The target is a LysR family transcriptional regulator from Paenibacillus, and the sequence shown may be one domain of it.

Target sequence: MGDIRFGMNKAQIELIVRISEEGSFSKAGGKLNMTQPAVSRAVAAIETELNTVLILRNRKNKLVFTELGELILISFRNILSEFTKIEEFVAAKR

Starting minibinder: MSVLERLRERIDAVVAQVPDPRRRRNARVHGNFVLQLVAAGAELEDLRVAMRDFVEKVLIFVGGEPSPEARRRIAEYRRLSGAYLREREAQ

Computed backbone of the complex, before any changes:
């Protein structure tokens, strides 16, 4: 059958990483100028694209990532690190 | 019939209302998380959030206006989950 296609962009990856850092959709939304409903819809779209659930929510600003979500989160952080390296390389050029 | 078994039935009925198979699979994972929290005797506040989040995800996954049947199944789920939360709160 078809493979998962990754039509994701940097902003979507940033959203997932920010949620992990803030511990809540509401706080992450505030940092990214998004409402909590918009964050929730964006997460759902990402999970549909990946054909897996990444984030389970519970109270106390504690998010539970699925096992696969934790592995993917590590990769997302690495991807953002590579974007930072590229930006630094460009900035260092004359 | 146990609360957990009754809740499972309501969650199954709600998940079935999601037409897209990939979204339905994801809705199932969220529903299973609610059941895991109930089985573990999770804190009331954790249960409340997870039970609400399940409905929010289902409504997103249904897309557009939910059908009358979807509304009925969600309402049945809300009544049971609400009753359970009230019983836990009274303890």
């Amino acid at each position: 059958m078809g493979d998962i296609r990754f039509g994701m962009n940097k902003a979507q990856i940033e959203l997932i990483v920010r949620i992990s850092e803030e511990g809540s959709f509401s706080k992450a939304g505030g940092k990214l100028n998004m409402t909590q409903p918009a964050v929730s819809r964006a997460v759902a779209a990402i999970e549909t694209e990946l054909n897996t659930v990444l984030i389970l929510r519970n109270r106390k600003n504690k998010l539970v990532f699925t096992e696969l979500g934790e592995l993917i989160l590590i990769s997302f952080r690495n991807i953002l690190s590579e974007f930072t390296k590229i930006e630094e390389f460009v900035a260092a050029k004359r | 019939m146990s609360v957990l078994e009754r809740l499972r039935e309501r969650i199954d009925a709600v998940v079935a209302q999601v037409p897209d198979p990939r979204r339905r699979r994801n809705a199932r994972v969220h529903g299973n998380f609610v059941l895991q929290l109930v089985a573990a005797g999770a804190e009331l506040e954790d249960l409340r959030v997870a039970m609400r989040d399940f409905v929010e995800k289902v409504l997103i996954f249904v897309g557009g206006e939910p059908s009358p049947e979807a509304r009925r199944r969600i309402a049945e789920y809300r009544r049971l989950s609400g009753a359970y939360l009230r019983e836990r709160e009274a303890q």

All structures and binding outcomes here are computed predictions, and none has been checked by experiment.

Problem: What happens when the starting binder, our first parent sequence, changes methionine 1 to proline, aspartate 46 to glutamine and arginine 52 to glutamate?

Solution: Predicted affinity decreases, and the parent stays. The binder's Met1 has no lasting contact with the target. In its third helix, Asp46 rests against target Asn58, and Arg52 lies near the like charge of target Arg57. Reversing that charge looks sensible, but the variant cannot be placed reliably, and the three effects cannot be separated.

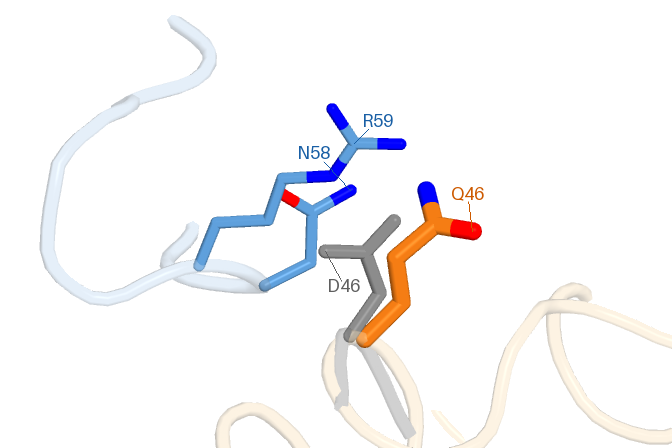
Aspartate 46 to glutamine beside target Asn58 and Arg59, with the old side chain gray, the new one orange and target residues blue. Each close-up shows one of several predicted models, with close polar atoms joined by dashes; the text goes by what most predictions agree on, which may be fewer bonds.

Problem: How does aspartate 46 to glutamine fare alone?

Solution: It is predicted to impair binding severely, with no dependable bound structure. Glutamine is longer and neutral, so it may disturb the fit against target Asn58 or give up attraction to the basic loop around it. In this parent sequence, the one substitution is enough to do harm.

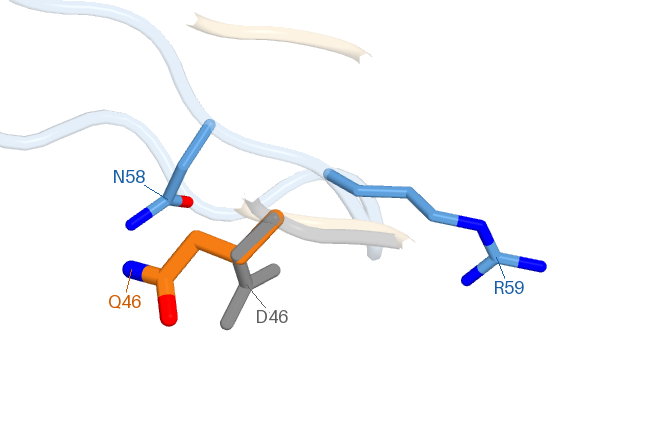
Aspartate 46 to glutamine, laid onto the earlier design's pose, with target Asn58 and Arg59.

Problem: What follows from changing aspartate 53 to asparagine in the binder's third helix?

Solution: The variant is expected to be a much weaker binder and is set aside. The binder's Asp53 lies against target Arg57 and forms a salt bridge with it. Asparagine has nearly the same shape without the charge, and its binding mode is uncertain, which suggests that the charge matters.

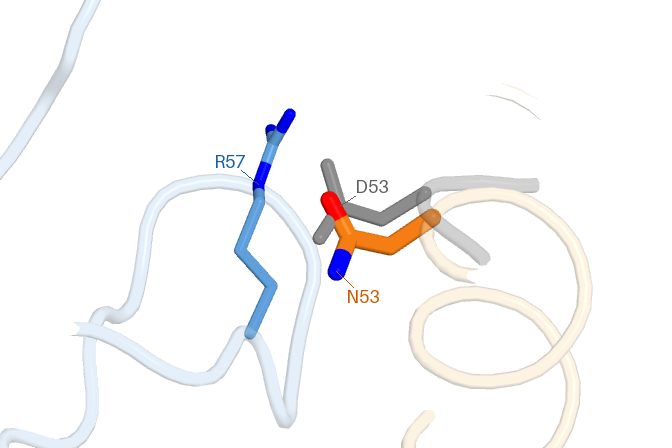
Aspartate 53 to asparagine, with target Arg57.

Problem: What if asparagine 26 to leucine, in the second helix, accompanies lysine 57 to phenylalanine, in the third?

Solution: Predicted affinity increases greatly, and this becomes the parent sequence. The binder's Asn26 touches target Val53 and hydrogen bonds to the backbone of target Glu47. Leucine trades that bond for broader packing against the target's Glu47, Thr48, Thr52 and Val53.

The binder's Lys57 only grazes the target, whereas phenylalanine settles against target Phe25, Val43 and Ala44. Elsewhere, binder His30 gains contact with target Leu56, binder Ala50 meets target Asn58, and binder Glu56 hydrogen bonds to target Gln36. Burying more nonpolar surface probably helps, though neither substitution can be credited alone.

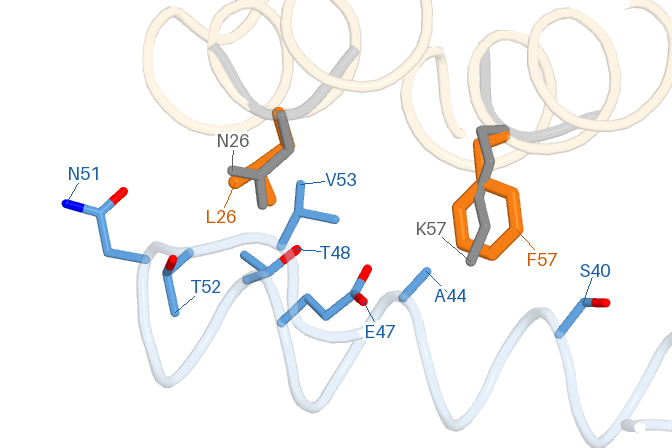
Asparagine 26 to leucine and lysine 57 to phenylalanine, with target Ser40, Ala44, Glu47, Thr48, Asn51, Thr52 and Val53.

Problem: How does the binder respond to histidine 30 to asparagine together with aspartate 53 to tyrosine?

Solution: The pair is expected to reduce affinity sharply and is dropped. In the binder's second helix, His30 packs against target Val53 and Leu56, which the smaller asparagine hardly reaches. Tyrosine touches target Phe25 and Arg57 but cannot form a salt bridge. Binder Phe33 and Ala50 also lose target Asn58, and the hydrogen bond to target Gln36 disappears. Either substitution could be responsible.

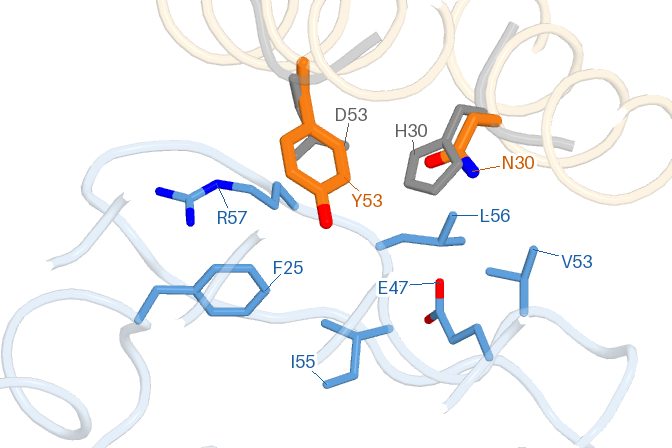
Aspartate 53 to tyrosine and histidine 30 to asparagine, with target Phe25, Glu47, Val53, Ile55, Leu56 and Arg57.

Problem: What does aspartate 46 to glutamine do in the parent sequence carrying Leu26 and Phe57?

Solution: Predicted affinity decreases steeply, so the parent stands. Here the binder's Asp46 touches target Asn58 and Arg59 and forms a salt bridge with the arginine. Glutamine cannot supply that charge, which may matter in this setting, although the variant's position is too uncertain to tell.

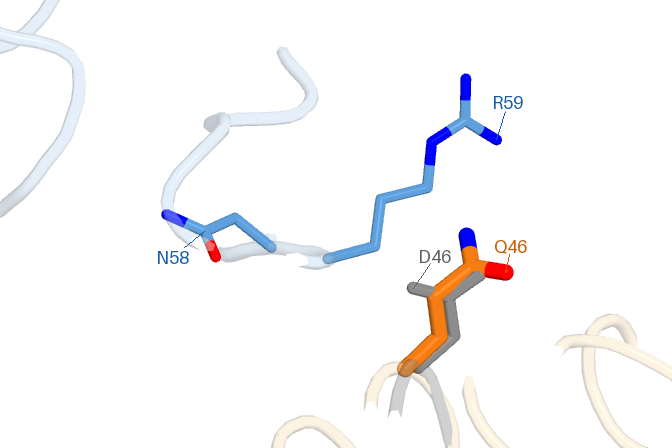
Aspartate 46 to glutamine, with target Asn58 and Arg59.

Problem: What comes of combining arginine 25 to tyrosine, aspartate 46 to serine and aspartate 53 to glutamine?

Solution: This round is predicted to impair binding heavily, and nothing is kept. The binder's Arg25, in its second helix, hydrogen bonds to target Asn51, while the two aspartates pair with target Arg59 and Arg57. Losing both acids plausibly costs attraction to that loop, but no reliable complex emerges and the blame cannot be divided.

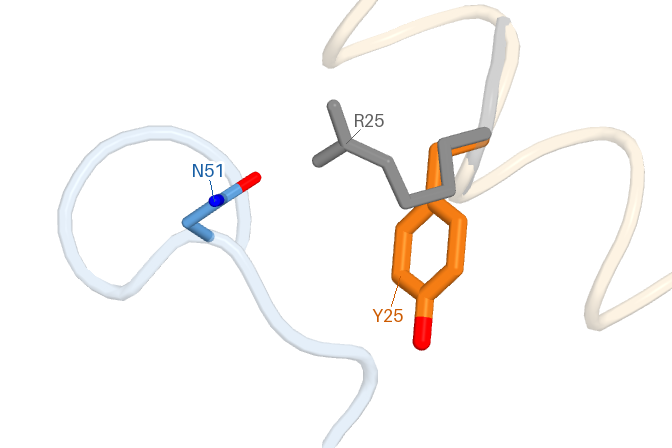
Arginine 25 to tyrosine, laid onto the earlier design's pose, with target Asn51.

Problem: What is the effect of aspartate 53 to tryptophan?

Solution: A far weaker binder is expected, with no settled placement, and the aspartate stays. A large ring could in principle stack on target Arg57, but it removes the salt bridge and may crowd the site. As with asparagine, the missing charge is a likely cause.

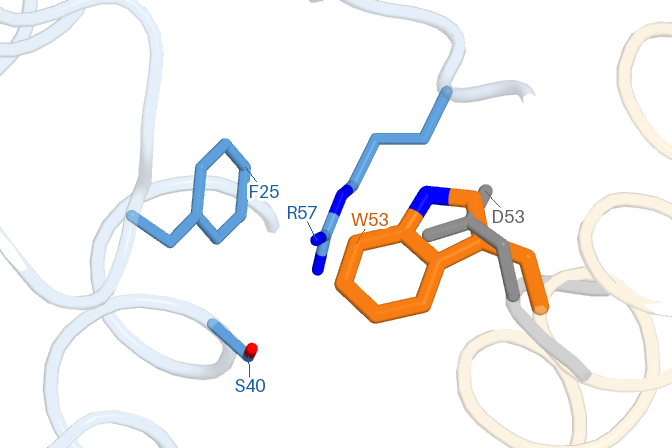
Aspartate 53 to tryptophan, with target Phe25, Ser40 and Arg57.

Problem: How does histidine 30 to arginine affect the binder?

Solution: It is expected to enhance affinity, and Arg30 joins the parent sequence. Histidine's packing against target Val53 and Leu56 gives way to a salt bridge with target Glu47 and a hydrogen bond to the backbone of target Ile55. Arginine's reach and positive charge seem to suit these two partners. Binder Asp46 also gains a hydrogen bond between its backbone and that of target Asn58.

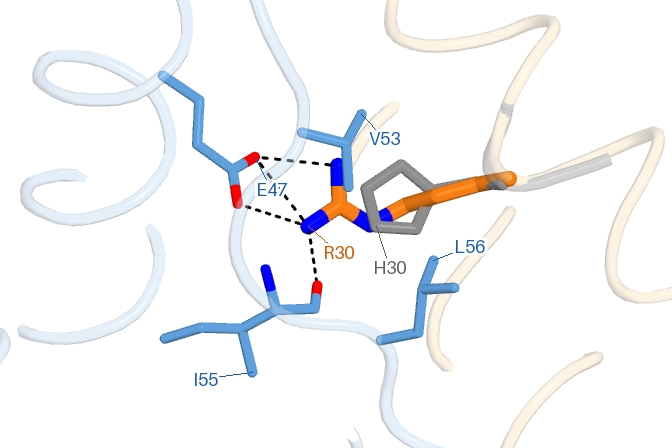
Histidine 30 to arginine, with target Glu47, Val53, Ile55 and Leu56.

Problem: What happens when aspartate 46 to glutamine comes with valine 49 to isoleucine and tyrosine 77 to phenylalanine?

Solution: Predicted affinity increases, and all three carry forward. The contacts do not readily explain this. The binder's Gln46 only brushes the target, giving up the salt bridge to target Arg59 and the backbone bond to target Asn58, and binder Phe61 leaves target Ala44. Position 77, in the binder's fourth helix, has no steady target contact with either side chain.

In the third helix, isoleucine covers the target's Arg57, Asn58 and Arg59 just as valine does, and its extra carbon may fill the space better. That substitution is not tested alone, however. The round does show that Gln46, harmful in earlier parents, can be accommodated in a different sequence.

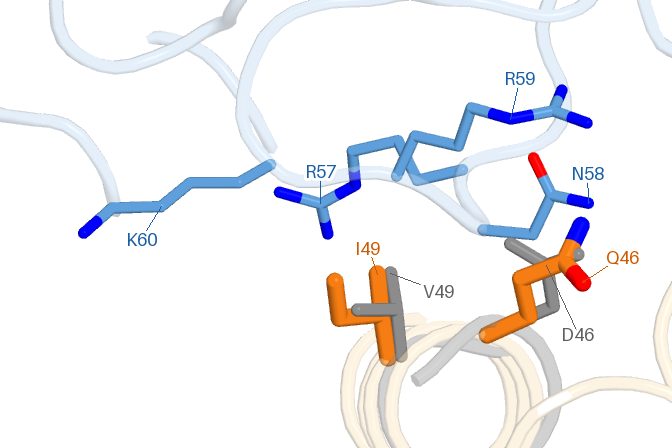
Valine 49 to isoleucine and aspartate 46 to glutamine, with target Arg57, Asn58, Arg59 and Lys60.

Problem: What does the binder's phenylalanine 57 to tyrosine substitution do?

Solution: It is predicted to impair binding, so phenylalanine remains. Of the three target residues under the ring, Phe25, Val43 and Ala44, tyrosine keeps only Ala44. Binder Arg23 also loses its hydrogen bond to target Thr48. The added hydroxyl probably fits poorly in this nonpolar patch and shifts the ring.

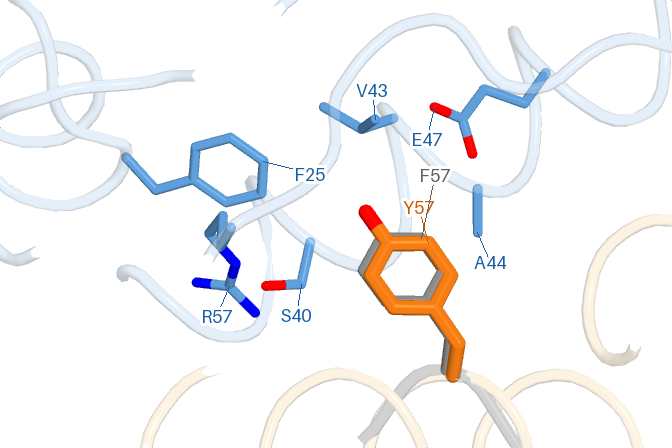
Phenylalanine 57 to tyrosine, with target Phe25, Ser40, Val43, Ala44, Glu47 and Arg57.

Problem: And how does phenylalanine 57 to leucine fare?

Solution: Predicted affinity decreases markedly, and the substitution is rejected. No trustworthy bound structure is obtained. Leucine is nonpolar but shorter and branched, so it may fail to span target Phe25, Val43 and Ala44. Taken with tyrosine, this suggests that the patch selects for shape as well as hydrophobicity.

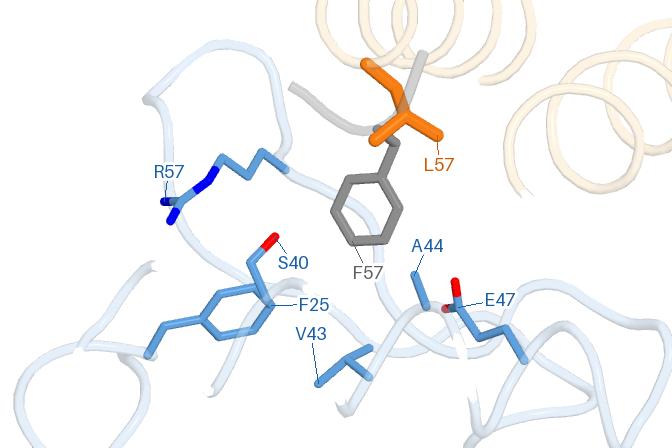
Phenylalanine 57 to leucine, with target Phe25, Ser40, Val43, Ala44, Glu47 and Arg57.

Problem: What results from valine 29 to isoleucine, glutamate 56 to glutamine and phenylalanine 57 to methionine together?

Solution: The set is expected to reduce affinity greatly, leaving the parent sequence unchanged. The binder's Val29, in the second helix, touches target Val53. Its Glu56, in the third, hydrogen bonds to target Gln36 and Ser40 and forms a salt bridge with target Arg57. The variant adds bulk, removes that charge and loses the ring at position 57. Its placement is uncertain, and any of these could contribute.

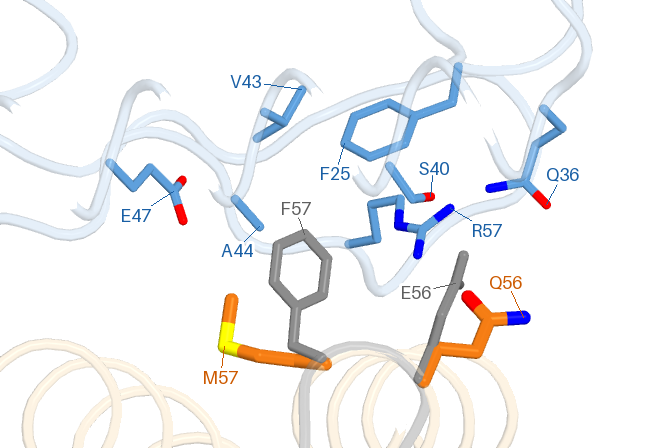
Phenylalanine 57 to methionine and glutamate 56 to glutamine, laid onto the earlier design's pose, with target Phe25, Gln36, Ser40, Val43, Ala44, Glu47 and Arg57.

Problem: What about isoleucine 60 to leucine, in the binder's third helix?

Solution: This variant is expected to be a much weaker binder and is discarded. Isoleucine lies against a target helix at Ser40, Arg41 and Ala44. Leucine is the same size but branches farther from the backbone, so a snug fit may be lost. Without a reliable model of the complex, that remains an inference.

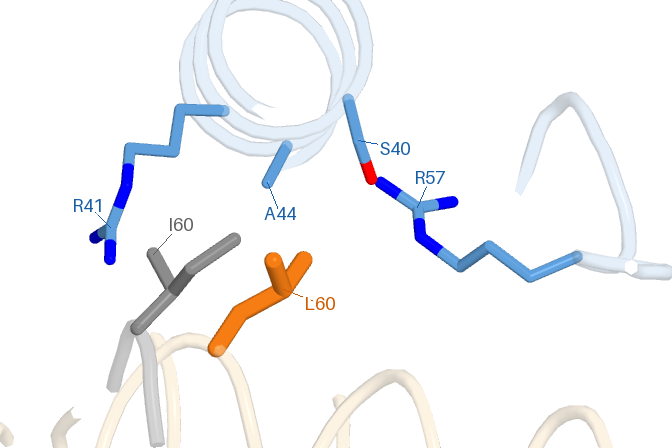
Isoleucine 60 to leucine, with target Ser40, Arg41, Ala44 and Arg57.

Problem: How does the binder take arginine 30 to tyrosine?

Solution: Predicted affinity decreases substantially, and arginine stays. Tyrosine hydrogen bonds to target Glu47 and the backbone of target Ile55, and it packs against target Val53 and Leu56. Binder Gln46 and Phe57 even gain contact with target Arg59 and Ser40, respectively. However, the salt bridge is gone, binder Arg23 loses its hold on target Thr48, and binder Arg52 comes near the like-charged target Arg57. These costs apparently outweigh the added packing.

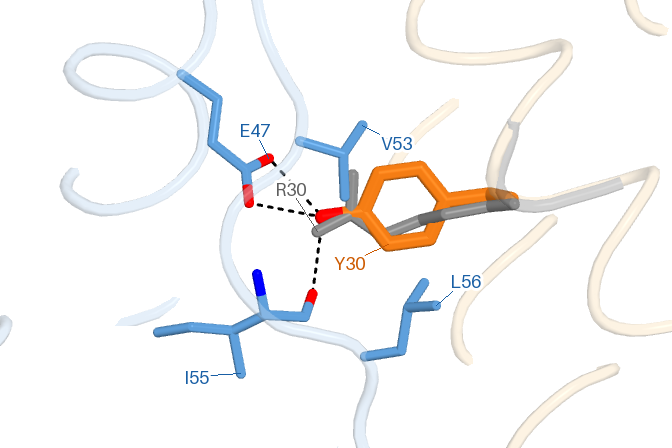
Arginine 30 to tyrosine, with target Glu47, Val53, Ile55 and Leu56.

Problem: What happens with glutamate 56 to arginine in the binder?

Solution: It is predicted to impair binding severely and is not retained. The variant has no dependable placement. Glutamate bonds to target Gln36, Ser40 and Arg57, so arginine probably disrupts this network while setting one positive charge against another.

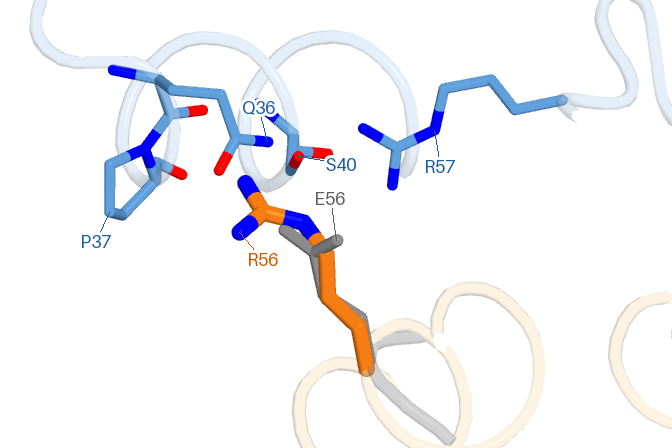
Glutamate 56 to arginine, laid onto the earlier design's pose, with target Gln36, Pro37, Ser40 and Arg57.

Problem: What is the outcome of leucine 26 to methionine, isoleucine 49 to methionine and aspartate 53 to glutamate?

Solution: Together they are expected to reduce affinity sharply, and the parent sequence is kept. Flexible methionines replace the binder's branched side chains on the target's Glu47 to Val53 region and Arg57 to Arg59 loop. Glutamate keeps the charge facing target Arg57 but extends it farther. Poorer geometry is plausible, though the binding mode is unresolved and no single substitution can be blamed.

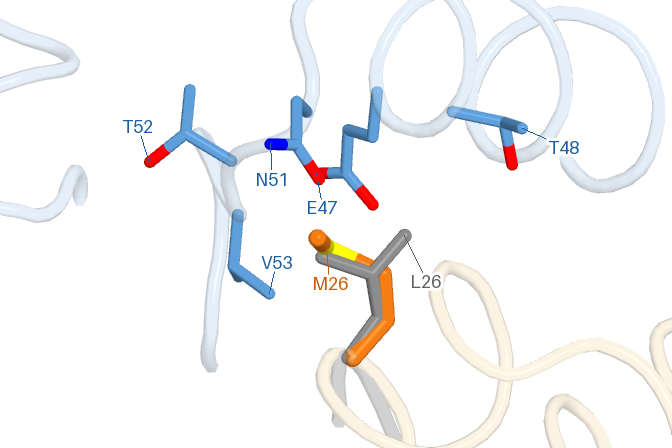
Leucine 26 to methionine, with target Glu47, Thr48, Asn51, Thr52 and Val53.

The best design overall comes from round ten and carries Leu26, Arg30, Gln46, Ile49, Phe57 and Phe77. Its interface is confidently modelled, and it is expected to be a far stronger binder than the starting design.

Final sequence: MSVLERLRERIDAVVAQVPDPRRRRLARVRGNFVLQLVAAGAELEQLRIAMRDFVEFVLIFVGGEPSPEARRRIAEFRRLSGAYLREREAQ

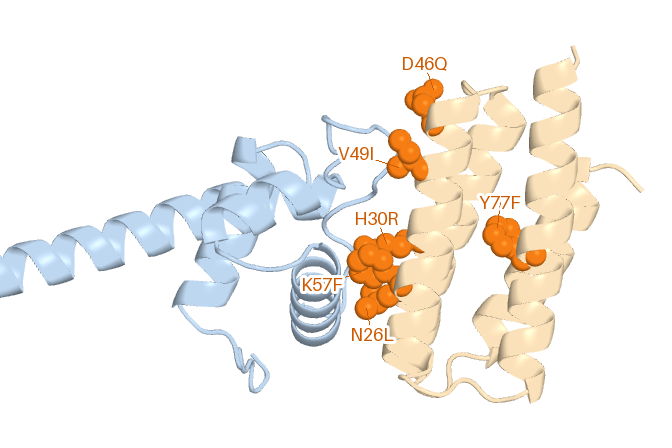
The whole final complex, with the target pale blue, the binder pale orange and side chains that differ from the start as orange spheres.

The predictions favor a binder that combines closely fitted nonpolar side chains with complementary charges. On its third helix, they favor phenylalanine at 57 against target Phe25, Val43 and Ala44, and isoleucine at 60 against target Ser40, Arg41 and Ala44. Aspartate at 53 and glutamate at 56 pair with target Arg57, while isoleucine at 49 covers the loop beside it.

On the binder's second helix, the favored design has leucine at 26 and valine at 29 on target Val53, phenylalanine at 33 on target Leu56 and Asn58, and arginine at 30 linking target Glu47 to the backbone of target Ile55. Its arginines at 22, 23 and 25 hydrogen bond to target Thr48 and Asn51, though none is tested alone.

The predictions disfavor removing or reversing the negative charges facing target Arg57, replacing binder Arg30 with tyrosine, and even conservative swaps at binder positions 57 and 60. Position 46 depends on its surroundings, with glutamine there favored only in the design that also carries Arg30, Ile49 and Phe77.